# Designing a nanobody against a Victivallis DUF493 protein

Covering a nonpolar surface releases ordered water, but covering a charge or a backbone amide strips away water that must be replaced by a partner. This site poses both problems at once: its strands and neighboring helix mix oily side chains with charged ones. The target is a DUF493 family protein from Victivallis, possibly a single domain of it, and the binder is a nanobody.

Target sequence: MAKQIDPQKQELRFPVDWEFRVIVETAKAEAARPALAAVLEKYEQPPLLHNGLNSSSGRYQTFKAPATLISREMMEALAADLAAVEGVKFVL

Starting nanobody: QVQLVESGGGLVQTGDSLRLSCAASGRTSSNYSMGWFRQAPGKERELVAAIRWSEGDTYYADFAKGRFTISRDNAKNMLYLRMSSLKPEDTAVYYCAATILYRRGGRIGAYIYWGQGTQVTVSS

Folding the sequences together gives this model.
Amino acid sequence: MAKQIDPQKQELRFPVDWEFRVIVETAKAEAARPALAAVLEKYEQPPLLHNGLNSSSGRYQTFKAPATLISREMMEALAADLAAVEGVKFVL
Amino acid sequence: QVQLVESGGGLVQTGDSLRLSCAASGRTSSNYSMGWFRQAPGKERELVAAIRWSEGDTYYADFAKGRFTISRDNAKNMLYLRMSSLKPEDTAVYYCAATILYRRGGRIGAYIYWGQGTQVTVSS
Repeated sequence: MAKQIDPQKQELRFPVDWEFRVIVETAKAEAARPALAAVLEKYEQPPLLHNGLNSSSGRYQTFKAPATLISREMMEALAADLAAVEGVKFVL
Repeated sequence: QVQLVESGGGLVQTGDSLRLSCAASGRTSSNYSMGWFRQAPGKERELVAAIRWSEGDTYYADFAKGRFTISRDNAKNMLYLRMSSLKPEDTAVYYCAATILYRRGGRIGAYIYWGQGTQVTVSS
């Protein structure tokens, strides 16, 4: 008898204060900053990004995007919208 | 669906080395990022290191630079964190995490997965 098992993952308790790491191509970072801030504002989060400048190669610039997440659905939707900004390579 | 399974945690002494592993199963070859977070008692989770899967670029938290190395094995879908010169301050539950981007009907979506965590305890 086969059992369908959910993927192994930790359940986050919401609401949770979270800080996304948004990694952007350096050449695109100036334009990406206001676009990322607009994404935060869309979800009623402060449109304030903090620089995290330590890329091992200098190819990428990291932004810290704090958010108070009220659900997993919000977390994943916000992550997807951040990732859709031109020049963003990943969001963690 | 993706499953993340961590292993390699344990009790070690100050100055020891330890390698954490994260096996990712059930995923397709898609645009994604992986990383290691840690959470010590009474603290929020913090990013330890991250890797861009396709390009291999890495990020390290300041406390991890020079002591920790993140790496991947694409063929085995494995993520690793080699930790050296361990200190009591590194005591925490370590979590593997992945953000997988996909397109469906012209839209970009994301899945965020976390493993159950593996305990690392560093004694004096």

Every structure and every effect on binding described here is computed, not measured. Numbering runs sequentially along each chain, rather than by an antibody scheme. Substitutions are always in the binder, and each variant is compared with the reference, the best design so far.

## G109V + Y111A

In CDR3, G109 grazes A80 of the target helix and Y111 grazes target E76. What happens if one grows and the other shrinks?

Prediction: The pair is computed to be favorable and becomes the reference. V109 lightly touches target E76 and A80, while A111 still brushes E76. Binder Y59 gains a hydrogen bond to the target L53 backbone, though binder I112 loses its hold on E76. Redistributing bulk may seat the loop better.

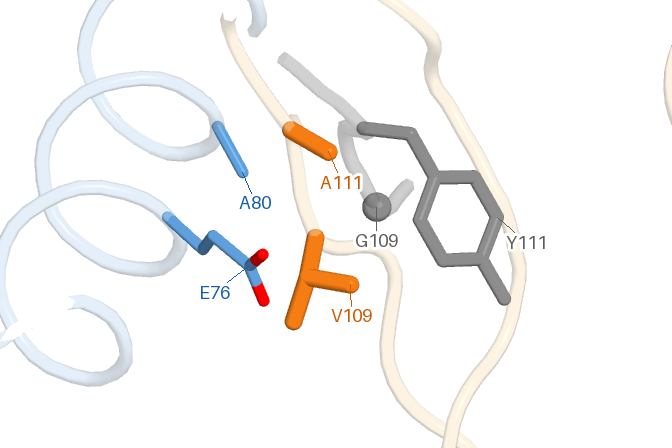
G109V + Y111A beside target E76 and A80, with old side chains gray, new ones orange and target residues blue. In every panel, a dashed line is a polar contact in that particular model; only those that persist from model to model count as bonds in the text.

## N31I + S33N + D57S

In CDR1, N31 has no steady contact and S33 rests on target F90, a strand residue. In CDR2, D57 pairs with target K89. Is this trade worth a salt bridge?

Prediction: Predicted affinity increases greatly, and all three substitutions are carried forward. N33 packs against target F90 and L92 and hydrogen-bonds to the V91 backbone. I31 makes no steady contact and S57 only light ones. The longer amide reaching the strand is a plausible cause, though it is not tested alone.

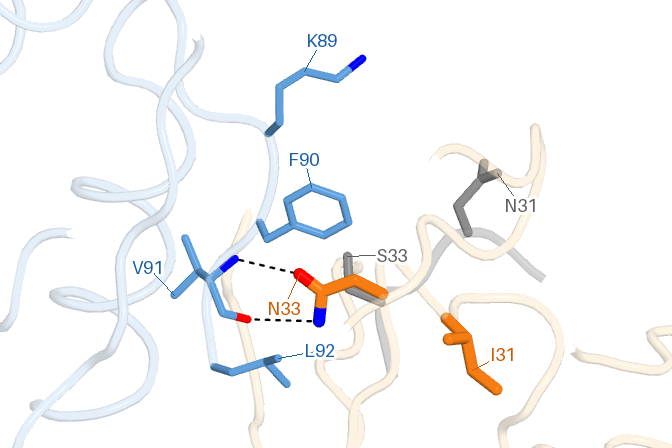
S33N and N31I with target K89, F90, V91 and L92.

## N33A + Y102F + A111Y

N33 bonds to the target V91 backbone, while in CDR3 Y102 hydrogen-bonds to target E76 and A111 packs against it. Can less polar contacts serve instead?

Prediction: This is expected to be a much weaker binder, with no reliable pose. Neither alanine nor phenylalanine can make the old side-chain hydrogen bond, and the restored tyrosine may crowd the loop.

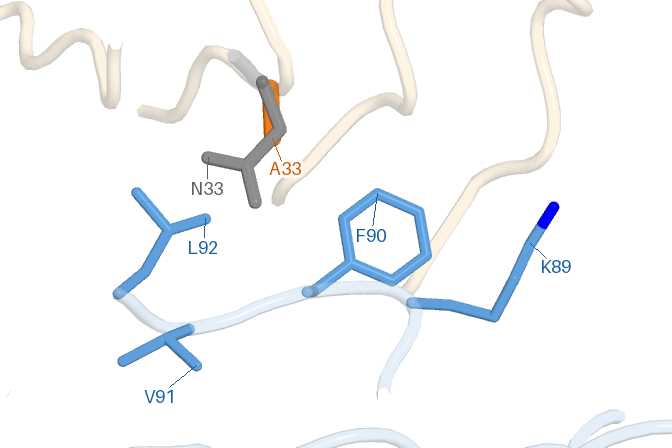
N33A with target K89, F90, V91 and L92.

## L101I + R104K + I108L

Within CDR3, L101 has no steady contact, R104 forms a salt bridge with target E76, and I108 skims target A80. Do such conservative swaps matter?

Prediction: Predicted affinity increases, giving a new reference. K104 keeps the salt bridge, although it lies near the like charge of target R72. I101 just reaches target A83, and L108 still skims A80. These small differences do not clearly explain the gain.

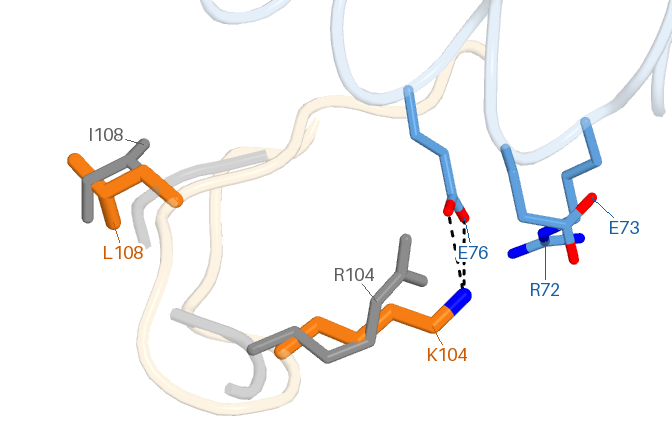
R104K and I108L with target R72, E73 and E76.

## T58A + Y102Q + A111W

T58 in CDR2 brushes target R59, Y60 and F90. Y102 bonds to target E76, and A111 grazes target M75. Can the loop trade one ring for another?

Prediction: The combination is computed to be strongly unfavorable, and no dependable complex emerges. Glutamine can donate a hydrogen bond but lacks tyrosine's reach, and tryptophan may not fit beside the helix.

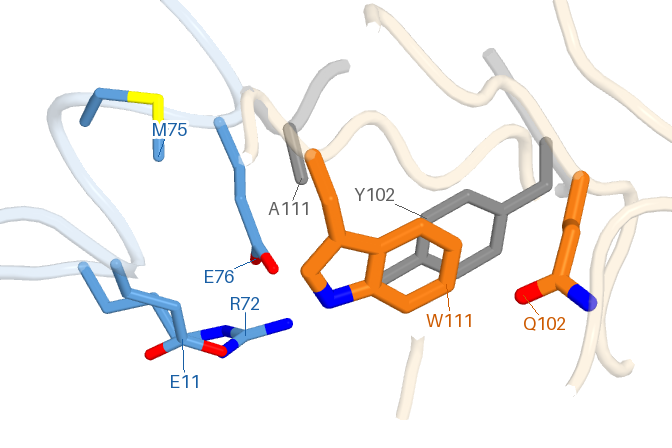
A111W and Y102Q laid onto the reference pose, with target E11, R72, M75 and E76.

## I101V + R107H + A111V

I101 and A111 lightly touch target A83 and M75, respectively, and R107 packs against target A77. How freely can this helix-facing surface be reshaped?

Prediction: Predicted affinity decreases sharply, leaving the pose unresolved. Histidine lacks arginine's long flexible arm, and a branched residue at 111 may strain the loop, but the modest original contacts do not settle the cause.

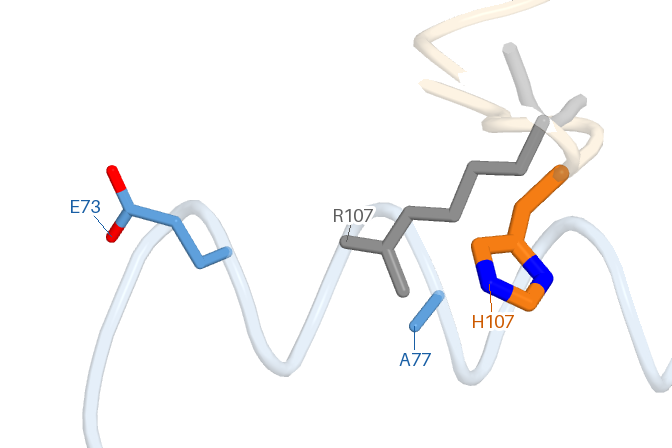
R107H laid onto the reference pose, with target E73 and A77.

## R52A + Y59S + A110D

In CDR2, R52 bonds to the target K89 backbone and packs on K89 and F90. Y59 covers target I23, S55, Y60 and F90 and bonds to T62. A110 shares a backbone hydrogen bond with target E76 and lies against A79 and A80. What follows from two truncations and a new acid?

Prediction: A far weaker binder is expected, without a trustworthy pose. The truncations probably uncover the strand surface, while aspartate would face alanines and another acid.

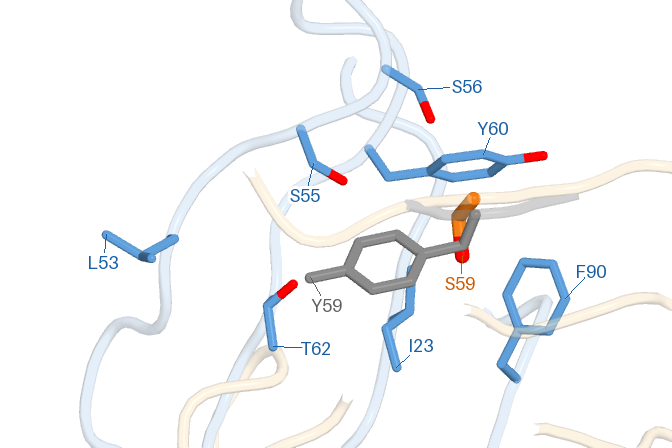
Y59S laid onto the reference pose, with target I23, L53, S55, S56, Y60, T62 and F90.

## N33V + I101F + V109I

N33 both packs and hydrogen-bonds along the target strand, I101 grazes target A83, and V109 rests on target E76. Does more hydrophobic surface help?

Prediction: The set is computed to be strongly unfavorable. F101 packs against A83 and I109 stays on E76. V33 keeps its packing on target F90 and L92 but cannot bond to V91, and binder E55 loses its salt bridge to target K89. Extra packing apparently fails to repay the polar losses.

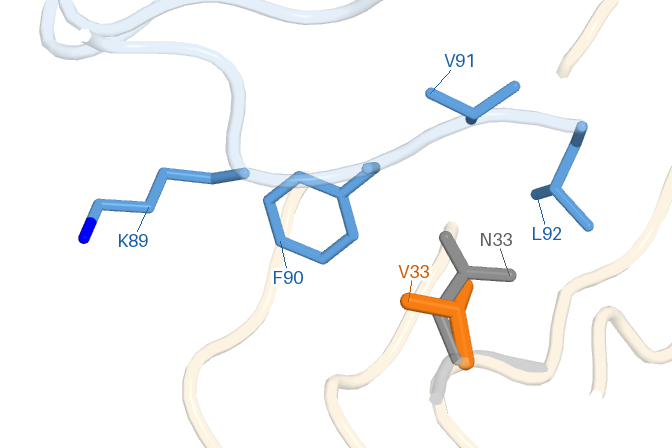
N33V with target K89, F90, V91 and L92.

## E55Q + S57F + T99D

In CDR2, E55 pairs with target K89 and S57 brushes target Y60, K89 and F90. T99 in CDR3 hydrogen-bonds to the target V91 backbone. Can the negative charge move while a ring is added?

Prediction: Predicted affinity decreases steeply, and the binder has no convincing placement. Glutamine gives up the salt bridge, while aspartate cannot donate a hydrogen bond as threonine does and may be costly to bury.

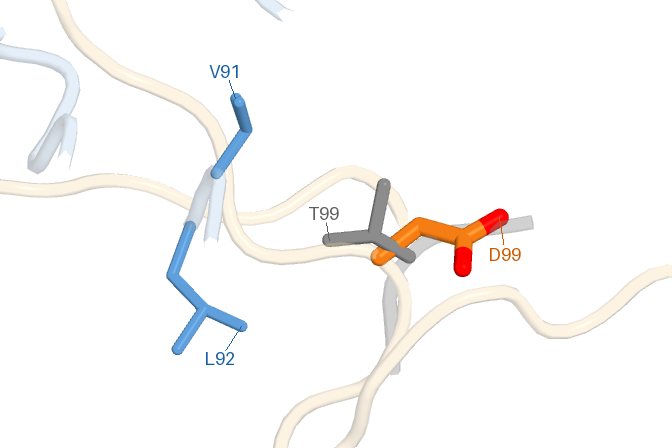
T99D laid onto the reference pose, with target V91 and L92.

## Y32I + Y113K

Y32 in CDR1 bonds to the target K89 backbone and packs on K89 and F90. Y113 in CDR3 lies against target E11 and bonds to R72. Are these tyrosines interchangeable with other side chains?

Prediction: The variant is expected to be a much weaker binder and yields no credible pose. Isoleucine has no hydroxyl, and lysine, though it might suit E11, would put a positive charge near R72.

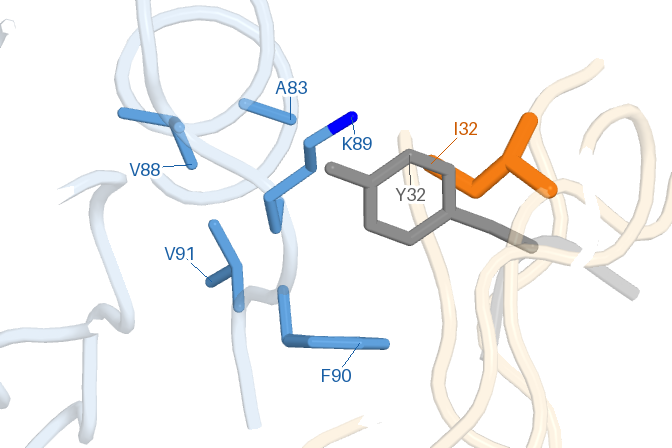
Y32I with target A83, V88, K89, F90 and V91.

## N33S + G106T + V109G

N33 contacts target F90, V91 and L92, G106 in CDR3 has no steady partner, and V109 packs on target E76. What if 33 and 109 revert while 106 grows?

Prediction: The change is computed to be unfavorable. S33 retains only F90, G109 merely grazes the helix, and T106 finds no steady partner. Binder R52 also loses its bond to the target K89 backbone. The smaller residues seem to loosen the fit on both strand and helix.

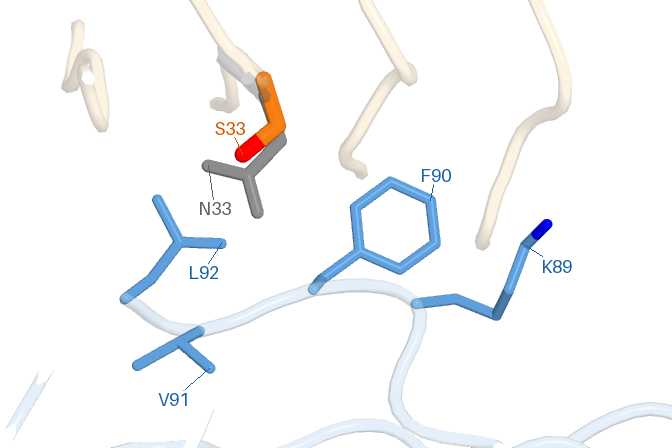
N33S with target K89, F90, V91 and L92.

## S54N + V109G + I112T

S54 in CDR2 makes no steady contact, V109 sits against target E76, and I112 in CDR3 packs on target F20 and L92. How does a more polar surface fare?

Prediction: Predicted affinity decreases greatly. N54 gains no contact, G109 only skims the helix, and T112 barely reaches target V91 and L92. Binder N33 also comes away from L92. Threonine is probably too small and polar for this hydrophobic patch.

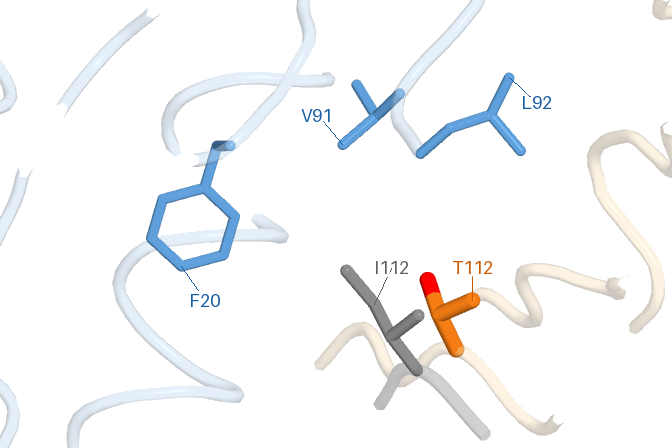
I112T with target F20, V91 and L92.

## S57D + K104Y + V109L

S57 lies lightly against target Y60, K89 and F90. K104 forms a salt bridge with target E76, on which V109 packs. Can a salt bridge at the strand replace one at the helix?

Prediction: A much weaker binder is expected. D57 pairs with K89, but binder E55 loses that same partner. L109 packs on target E76 and A77, while Y104 has no steady contact. The likely balance is one bridge exchanged and another lost.

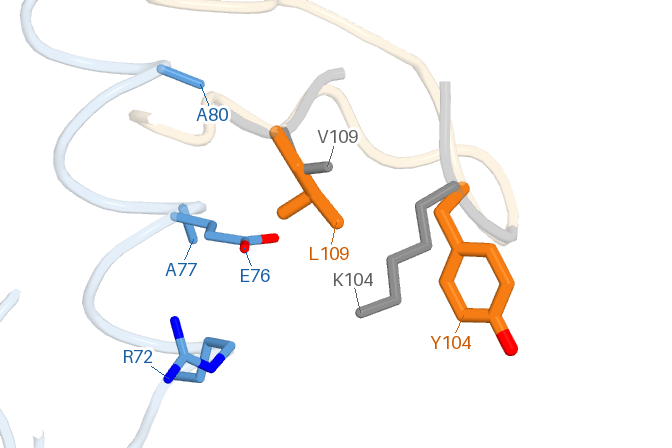
V109L and K104Y with target R72, E76, A77 and A80.

## T99D + L108V

T99 bonds to the target V91 backbone, and L108 grazes target A80. What does aspartate do in different company?

Prediction: This pair is computed to be highly unfavorable, with no reliable pose. Since L108 contributes little direct contact, suspicion falls on a carboxylate pressed against the strand.

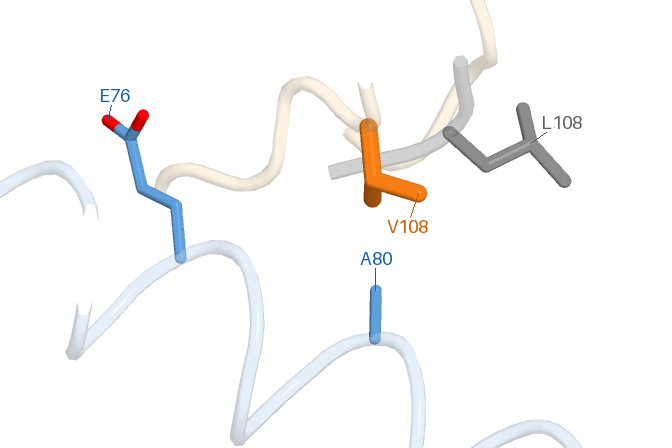
L108V with target E76 and A80.

## A50Y + A111F + Y113F

A50 in CDR2 packs on target F90, A111 brushes target M75, and Y113 contacts target E11 and R72. Is there room for more aromatic rings?

Prediction: Predicted affinity decreases drastically, and the complex is left uncertain. Rings may overfill the spaces that the alanines occupy, and F113 lacks the hydroxyl to bond with R72.

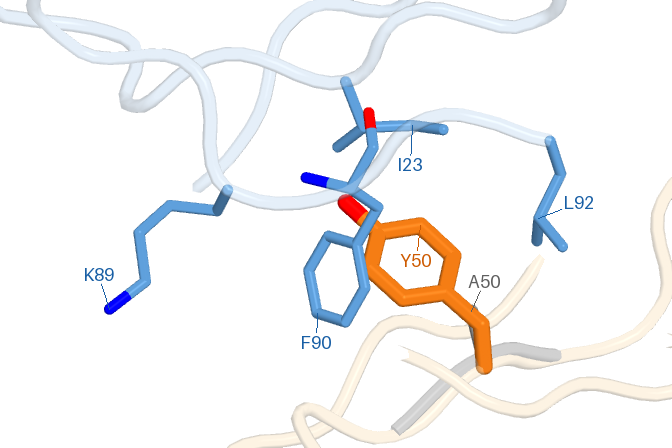
A50Y laid onto the reference pose, with target I23, K89, F90 and L92.

## L108V + V109T + I112T

L108 skims target A80, V109 packs on target E76, and I112 covers target F20 and L92. Can compact branched residues do these jobs?

Prediction: The result is expected to be a far weaker binder, and its pose shifts. V108 and T109 keep the old contacts, but T112 has no steady partner, again suggesting that 112 needs hydrophobic bulk. That a pose survives with V108 also strengthens the case against T99D.

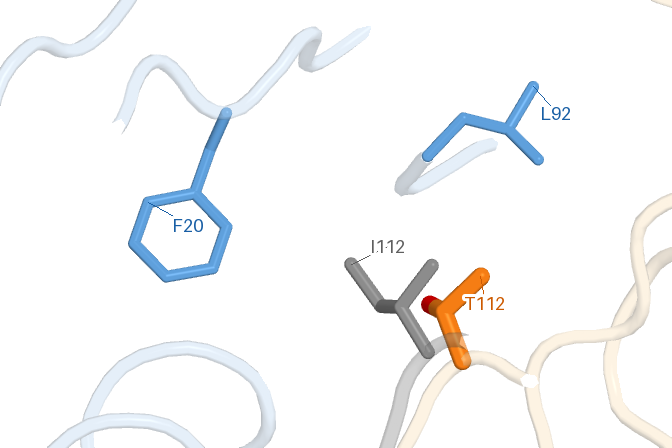
I112T with target F20 and L92.

## Y32R + I51P + Y113A

Y32 lies along target K89 and F90, I51 in CDR2 grazes F90, and Y113 touches target E11 and R72. What do a cation, a proline and a truncation bring?

Prediction: They are computed to be strongly unfavorable together, and no dependable pose results. Arginine may repel K89, proline may distort the binder's backbone, and alanine is unlikely to reach either partner of Y113.

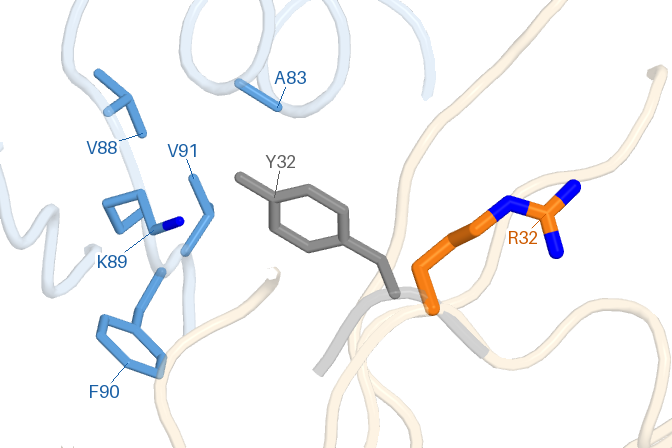
Y32R laid onto the reference pose, with target A83, V88, K89, F90 and V91.

## G35N + T99S + A110K

G35 in CDR1 grazes target L92, T99 bonds to the target V91 backbone, and A110 sits against target E76, A79 and A80. Does a positive charge suit this spot beside an acid?

Prediction: Predicted affinity decreases sharply, with no convincing pose. Serine keeps a hydroxyl, so crowding by N35 or K110 is the likelier cause. Variants with either charge at 110 fare badly, hinting that space is tight there.

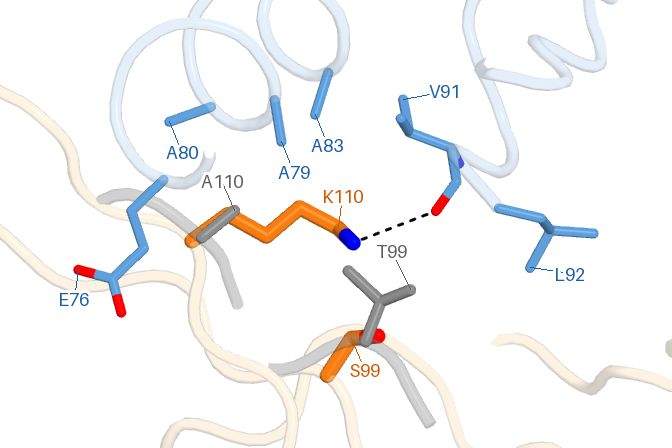
A110K and T99S with target E76, A79, A80, A83, V91 and L92.

## What this target asks of a binder

The best design is the reference established by L101I + R104K + I108L, which also carries G109V + Y111A and N31I + S33N + D57S. Its modelled interface is confident, and it is expected to be a much stronger binder than the start.

Final nanobody: QVQLVESGGGLVQTGDSLRLSCAASGRTSSIYNMGWFRQAPGKERELVAAIRWSEGSTYYADFAKGRFTISRDNAKNMLYLRMSSLKPEDTAVYYCAATIIYRKGGRLVAAIYWGQGTQVTVSS

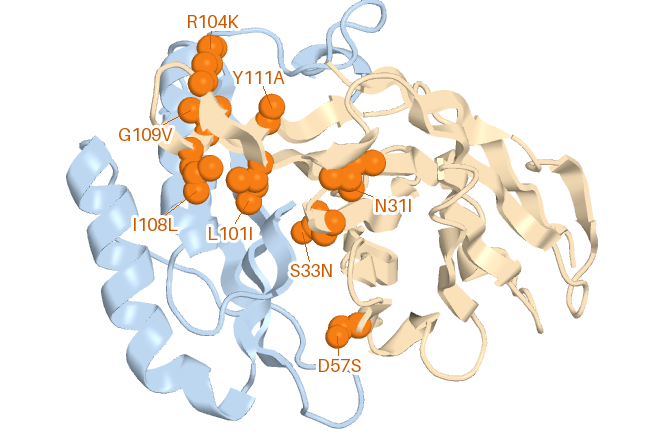
The final complex, with the target pale blue, the binder pale orange and side chains that differ from the start as orange spheres.

Because substitutions always come in groups, preferences at single positions are inferences. Along the target strand from K89 to L92, the predictions favor side chains that hydrogen-bond to exposed backbone: binder Y32, N33, R52 and T99. Around them, binder A50 and Y59 cover target F90, binder I112 covers target F20 and L92, and binder E55 pairs with target K89.

At the helix, they favor binder Y102 and K104 as polar partners for target E76, Y113 for target R72, valine at 109, and small alanines at 110 and 111. In the framework, binder F37, R45, L47 and W114 extend the interface across target W18, R21, I23 and the N-terminal segment.

The predictions argue against an acid at 99, a charge at 110, bulk at 50 or 111, threonine at 112, and giving up the interface tyrosines or the hydrogen bond at 33 for nonpolar contact alone.